Mutations in a minibinder against a bacterial DUF3343 domain-containing protein

The starting design was a 72-residue helical minibinder directed at a bacterial DUF3343 domain-containing protein, whose sequence here may represent only one domain. All structures and outcomes below were computed by structure prediction, and none was measured in an assay.

Target: MMEELLAVFPTTHLTLTAERVFKDAGLHQRTIMKPRRISSDCGLAIRLDASQLKKARELVQTADCLPATFYQSASDGWRPILHLEVPVRGDC

Starting design: SPLSKEEILEKLIEAKNYLKEQGASPVVLLFIQKKIHYMERMINGEDDESDEEIESILSQALDIIDYYEEVQ

Predicted starting complex, target first:
Amino acid sequence: MMEELLAVFPTTHLTLTAERVFKDAGLHQRTIMKPRRISSDCGLAIRLDASQLKKARELVQTADCLPATFYQSASDGWRPILHLEVPVRGDC
Amino acid sequence: SPLSKEEILEKLIEAKNYLKEQGASPVVLLFIQKKIHYMERMINGEDDESDEEIESILSQALDIIDYYEEVQ
Repeated sequence: MMEELLAVFPTTHLTLTAERVFKDAGLHQRTIMKPRRISSDCGLAIRLDASQLKKARELVQTADCLPATFYQSASDGWRPILHLEVPVRGDC
Repeated sequence: SPLSKEEILEKLIEAKNYLKEQGASPVVLLFIQKKIHYMERMINGEDDESDEEIESILSQALDIIDYYEEVQ
């Protein structure tokens, strides 16, 4: 079965930043309209291959494109499989 | 002071034109166009949304503009 991921971010600015980071790193990726099953509002999301999850999570953490939620494709829609939160240590 | 629905629609149209000039991708322009269509429906009385949701529509468009202003 197709094994695809969807990277979802809370703002369109973060989504476009992540798109650029993924493109610069050579990931196979495509920005799409966020599926309605994930949320009721219209937004953007990034499709990735499931094999790219490890690299994608490293990239969003390094580039500080956080928070981020990754979804895995399933027969009945999209299932959240990983949430990366903003570090809360407040070193600034 | 909150903007009227008509003022928000005007700002969305301006945002779309600006993003076109900045070379925004087809999916970004479609995203803005869907926001424009949604505002048109609300102005025509077809939907009723909270003021926060309406303001969020404009805020999302402005987020995209901020991105393009920062990148180049």

The binder sat on the target through its second and third helices. From helix 2, V27 lay against target strand residues T31 and I32, L30 and K34 against M33, and F31 among T12, M33, C42, G43 and L44. From helix 3, the backbone of Q60 hydrogen-bonded to target T12, I64 rested on T12 and L16, and E70 hydrogen-bonded to H13. Binder Y67 covered target H13, L16 and T17 and bonded to the backbone of L16. Each mutant was made from, and compared with, the best design so far.

Mutant 1. With A15I applied, binding to the target was predicted to be reduced. Neither alanine nor isoleucine at this helix 1 position made steady contact with the target. The larger, branched side chain may have disturbed the binder's own packing, but the interface offered no explanation.

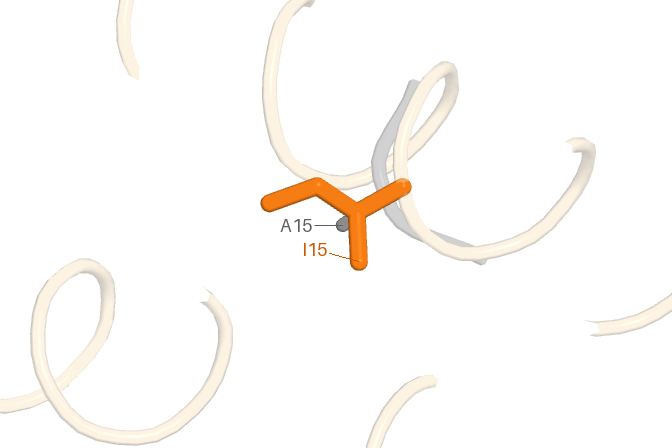
Close-up of A15I with no target residue near enough to draw; in the close-ups the old side chain is gray, the new one orange and target residues blue. In every panel, a dashed line is a polar contact in that particular model; the text counts only contacts that most of the models share.

Mutant 2. When Y18W was introduced, the computed verdict for binding was essentially no change. This helix 1 position also stayed clear of the target with either ring, so the larger aromatic surface had nothing there to engage. The starting design remained the best so far.

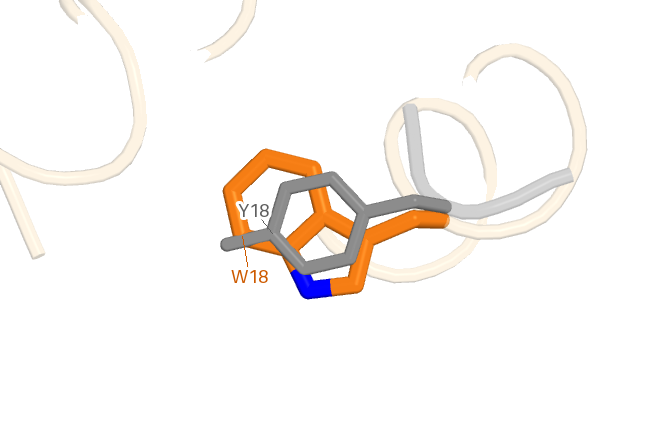
Close-up of Y18W, with no target residue close enough to be drawn.

Mutant 3. Introduced into the binder, K35N/E53Y/V71Q gave an improved predicted affinity. On helix 3, E53 had made no steady contact, whereas Y53 lay against the target loop at S40, D41 and C42. A neutral ring plausibly suited the neighborhood of acidic D41 better than a carboxylate did. Q71 hydrogen-bonded to target R20, which valine had only grazed, and binder Q60 gained contact with C42. Position 35 only brushed target C42 before and after. No single mutation could be credited, and all three were carried forward.

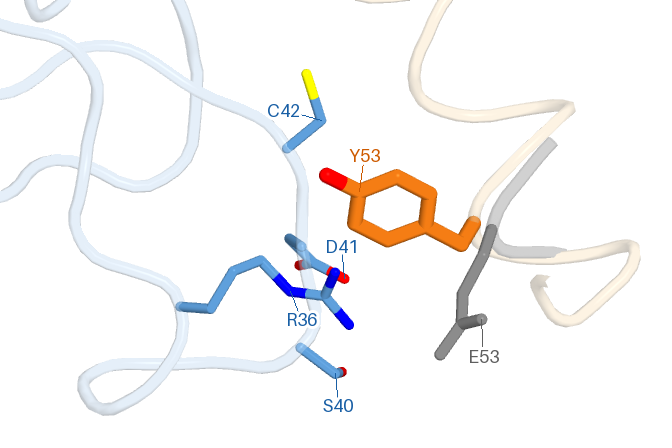
E53Y beside target R36, S40, D41 and C42, with the old binder laid onto the new pose.

Mutant 4. With D63E applied, modelled binding was weakened. On helix 3, D63 had rested against target H13, while the longer glutamate hydrogen-bonded to the backbone of T12. Binder Q60 lost the bond from its own backbone to T12 and gained one from its side chain. That exchange may have been unfavorable in this design, and the mutation was set aside.

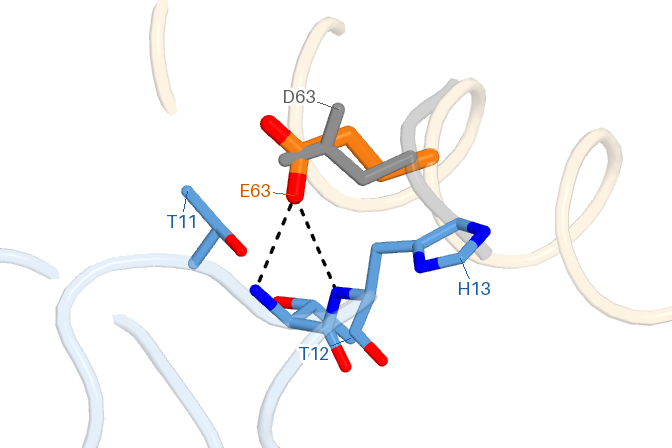
D63E beside target T11, T12 and H13.

Mutant 5. When E70D was introduced, the prediction for binding was about the same. The shorter acid on helix 3 kept the hydrogen bond to target H13 but no longer packed against it. Binder D66 moved into contact with H13, and Q60 added hydrogen bonds to T12. Either carboxylate seemed able to serve the histidine, and E70 was retained.

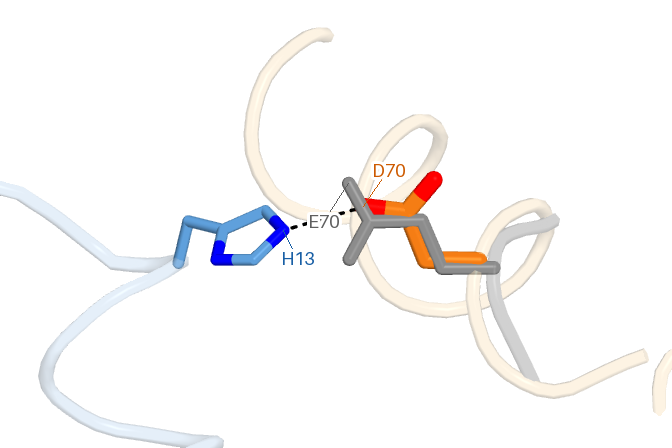
E70D beside target H13.

Mutant 6. Introduced into the binder, K34Y raised the computed affinity. Both residues lay against target M33 from helix 2, but an aromatic face is generally a better partner for methionine than a flexible, charged lysine. Binder Q60 also gained hydrogen bonds to target T12, although the same gain had brought no benefit in mutant 5. Y34 joined the best design so far.

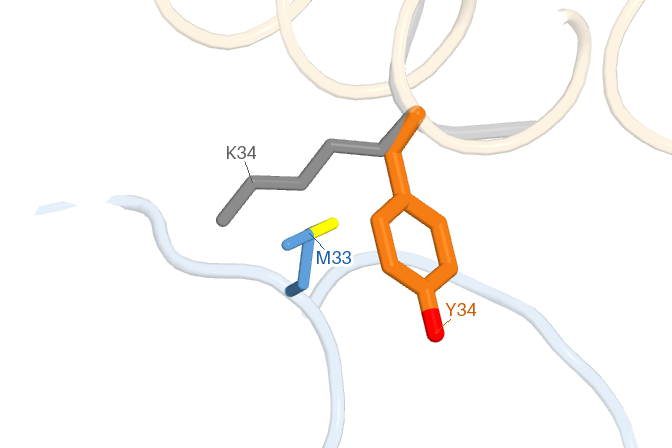
K34Y beside target M33.

Mutant 7. With V27A/Y34H/Y53H applied, binding was predicted to be greatly reduced. A27 still touched target T31 and H34 still touched M33, but H53 gave up the tyrosine's hold on R36, S40, D41 and C42. Binder I57 left target C42, and Q60 lost hydrogen bonds to T12. The clearest local loss was at position 53, but all three side chains had shrunk and their effects could not be separated.

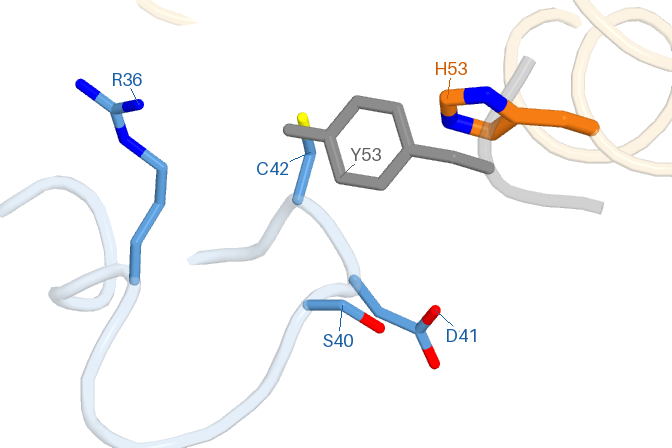
Y53H beside target R36, S40, D41 and C42.

Mutant 8. When D63E was introduced again, now alongside Y34, the computed verdict was severe impairment. D63 had only skimmed target T11, T12 and H13, and E63 once more bonded to the backbone of T12. Binder Q60 lost its packing on T12 and the hydrogen bonds involving either residue's backbone. As in mutant 4, the glutamate appeared to reach T12 at the expense of Q60.

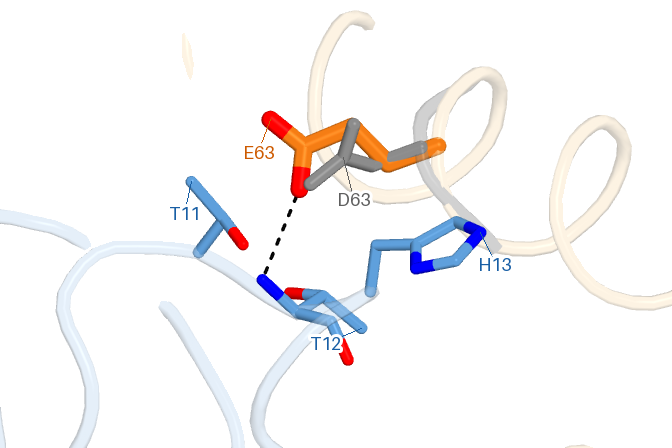
D63E beside target T11, T12 and H13.

Mutant 9. Introduced into the binder, Y67A severely compromised the predicted affinity. The tyrosine on helix 3 had covered target H13 and L16, and without it the model could not place the binder reliably. A methyl group presumably could not replace a ring that spanned both side chains on the target helix.

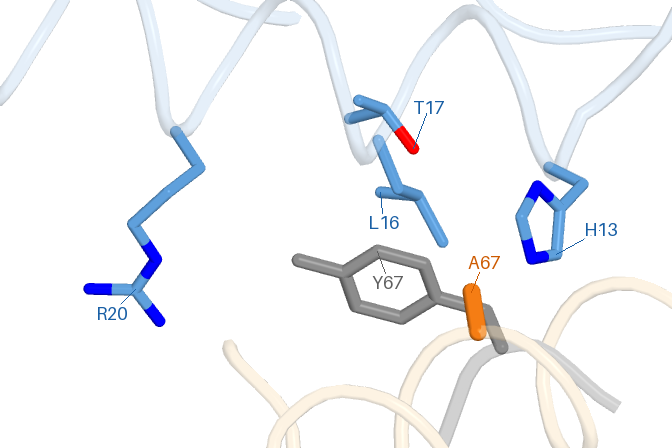
Y67A with target H13, L16, T17 and R20.

Mutant 10. With E70P applied, modelled binding fell sharply. Proline lost both the hydrogen bond and the packing with target H13, and binder Q60 lost its packing and its backbone bond to T12. Unlike the tolerated aspartate, proline had no carboxylate to offer, and it may also have distorted the end of helix 3.

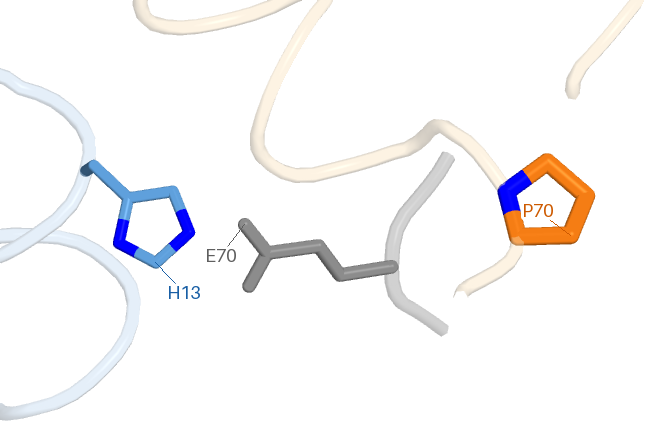
E70P beside target H13.

Mutant 11. When I64H was introduced, the prediction was a large impairment. I64 had sat on target T12 and L16, whereas the binder now took a different pose in which H64 only grazed M33. A flat, polar ring probably fitted poorly where a branched aliphatic side chain had been.

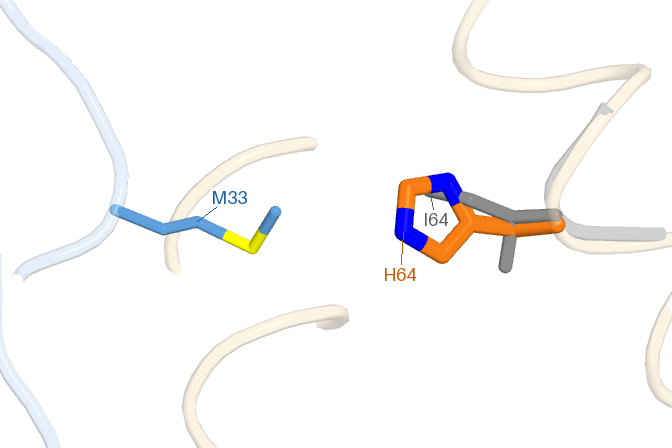
I64H with target M33, the old binder laid onto the new pose.

Mutant 12. Introduced into the binder, V27I gave a better predicted affinity. In the best design so far, valine had reached only target T31, while isoleucine lay against both T31 and I32. The extra carbon apparently extended the nonpolar contact along the strand while keeping valine's branching. I27 was carried forward.

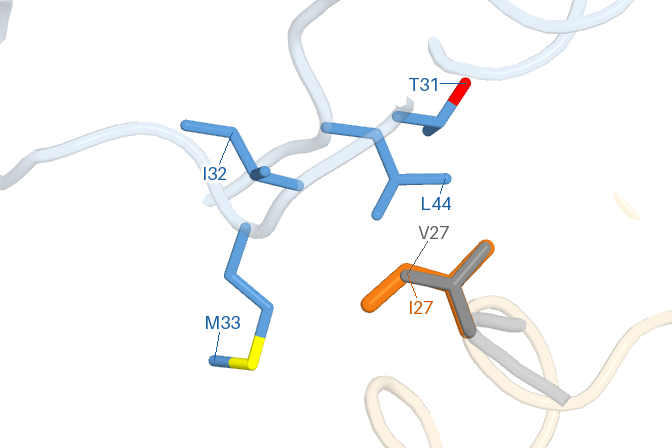
V27I beside target T31, I32, M33 and L44.

Mutant 13. With I27L/Y53M/I64S applied, binding was expected to be far weaker. No dependable pose emerged. The mutations altered the contacts with the target strand at T31 and I32, with R36 and the S40 to C42 loop, and with the helix at T12 and L16. A small, polar serine seemed a poor substitute for I64, but none of these substitutions was tested alone.

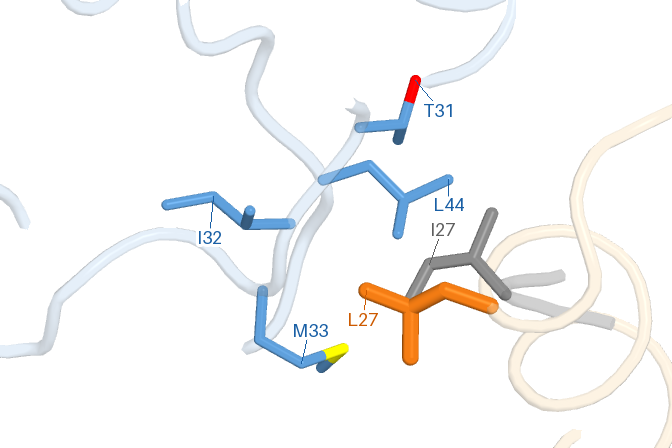
I27L with target T31, I32, M33 and L44.

Mutant 14. When Q60N was introduced, the computed verdict was impairment. Glutamine had packed against target T12 and C42, bonded to the backbones of both, and engaged the T12 side chain. Asparagine kept hydrogen bonds to the T12 side chain and the C42 backbone but lost the rest. Binder S56 gained contacts with target D41 and C42, while I27 left I32 and Q71 lost its bond to R20. The shorter amide probably bridged this site less well.

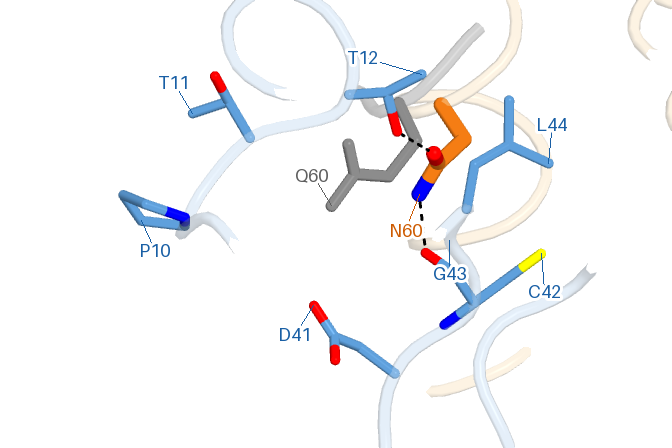
Q60N among target P10, T11, T12, D41, C42, G43 and L44.

Mutant 15. Introduced into the binder, F31I greatly lowered the predicted affinity. Phenylalanine had reached target M33, C42, G43 and L44, whereas isoleucine touched I32, M33 and L44 and fell short of the loop. Binder I27 left target I32, V28 left L16, and Q60 lost its backbone bond to T12. New loop contacts from binder S56 and Q60 did not compensate. The site appeared to need the ring's reach as well as its hydrophobicity.

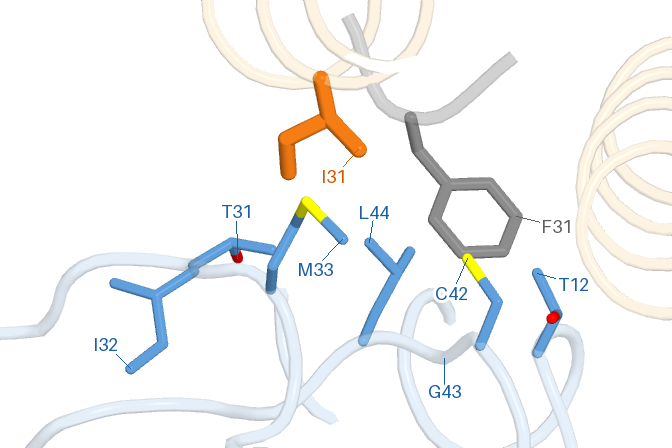
F31I among target T12, T31, I32, M33, C42, G43 and L44.

Mutant 16. With D63E applied to the design now carrying I27, predicted binding was enhanced. D63 had touched target H13, and E63 lay against both T11 and H13 without bonding to the T12 backbone. Binder Q60 lost a bond to the backbone of target C42 but kept its hold on T12, which may be why the result differed from mutants 4 and 8. The contacts did not show how a change at position 27 might have allowed this. E63 was carried forward.

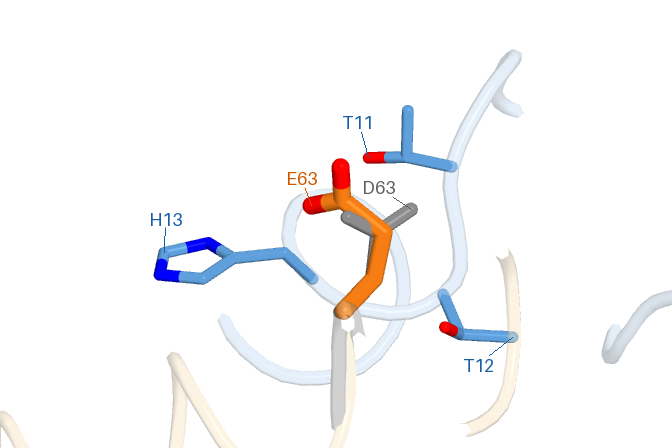
D63E beside target T11, T12 and H13.

Mutant 17. When E49P was introduced, the prediction was weaker binding. E49, in a binder loop, had formed a salt bridge with target R36, and proline made no steady contact. Binder Y53 also left R36, I57 left C42, and V28 left L16, while Q60, E63 and Y67 gained hydrogen bonds to the target backbone. The charge pair may have helped seat this end of the binder.

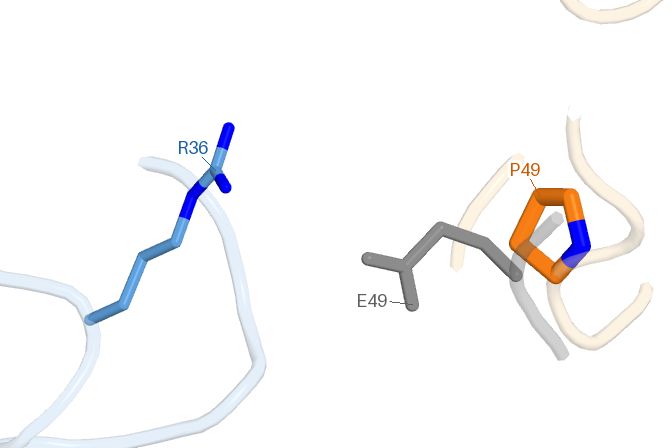
E49P near target R36.

Mutant 18. Introduced into the binder, L30N/F31Y/E49Q gave a much poorer computed affinity. The binder could no longer be placed with confidence. L30 had only brushed target M33, F31 had filled the site between M33 and the C42 to L44 segment, and E49 had paired with R36. The added hydroxyl or the lost charge could each have been costly, but this mutant did not distinguish among its mutations.

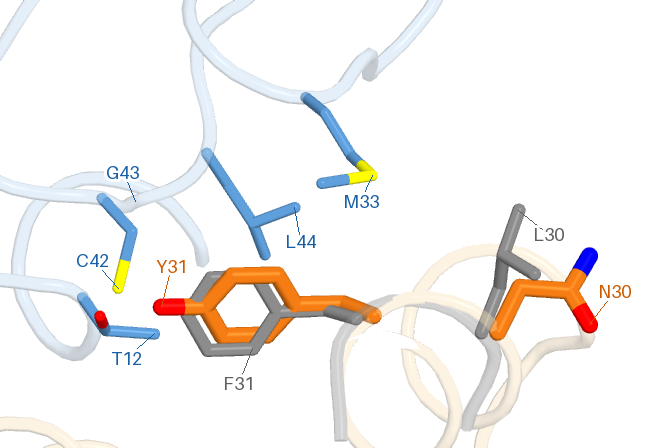
F31Y and L30N with target T12, M33, C42, G43 and L44.

Mutant 19. With E49L applied, binding was predicted to be greatly reduced. Leucine made no steady contact in place of the salt bridge to target R36, and the wider gains and losses matched those of E49P. Both results pointed to the value of the charge, though the contacts did not explain why leucine fared worse.

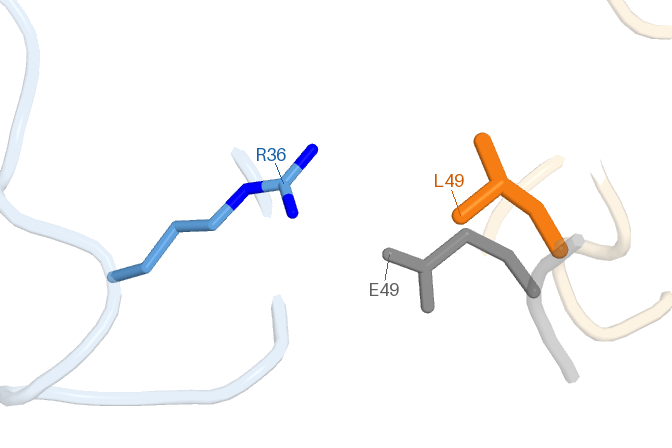
E49L near target R36.

The best design overall was mutant 16, carrying V27I/K34Y/K35N/E53Y/D63E/V71Q. It was predicted to bind far better than the starting design, with a confidently modelled interface.

Final design: SPLSKEEILEKLIEAKNYLKEQGASPIVLLFIQYNIHYMERMINGEDDESDEYIESILSQALEIIDYYEEQQ

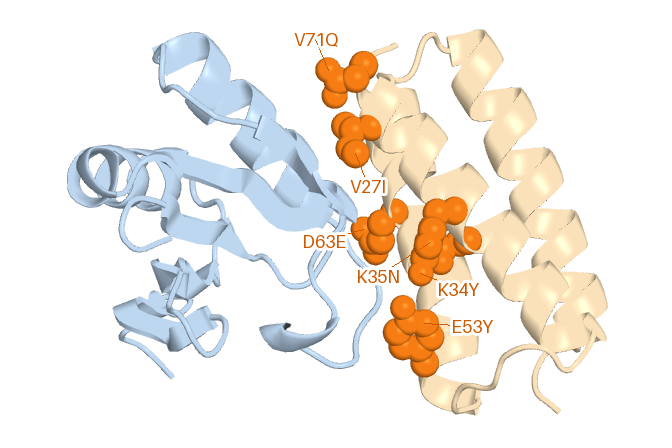
The final complex, with the target pale blue, the binder pale orange and the side chains that differ from the start as orange spheres.

The predictions favored a nonpolar core held by helices 2 and 3. On helix 2, that meant isoleucine at 27 against target T31 and I32, phenylalanine at 31 reaching from M33 to C42, G43 and L44, and tyrosine at 34 on M33. On helix 3, it meant a branched aliphatic residue at 64 on target T12 and L16, and a large ring at 67 over H13 and L16. Tyrosine at 53 covered target R36 and the S40 to C42 loop, although it was only ever changed together with other residues.

Around that core, the predictions favored glutamine at 60 bonded to target T12, an acid at 49 paired with R36, and either acid at 70 for H13. Glutamine at 71 supplied a bond to target R20, but its value was not isolated. Glutamate at 63 helped only in the design where it left Q60's hold on target T12 intact. The changes to avoid were smaller side chains at 31, 60 or 67, histidine at 64, proline at 70 and loss of the charge at 49. Enlarging the helix 1 residues at 15 and 18, away from the target, brought no predicted gain.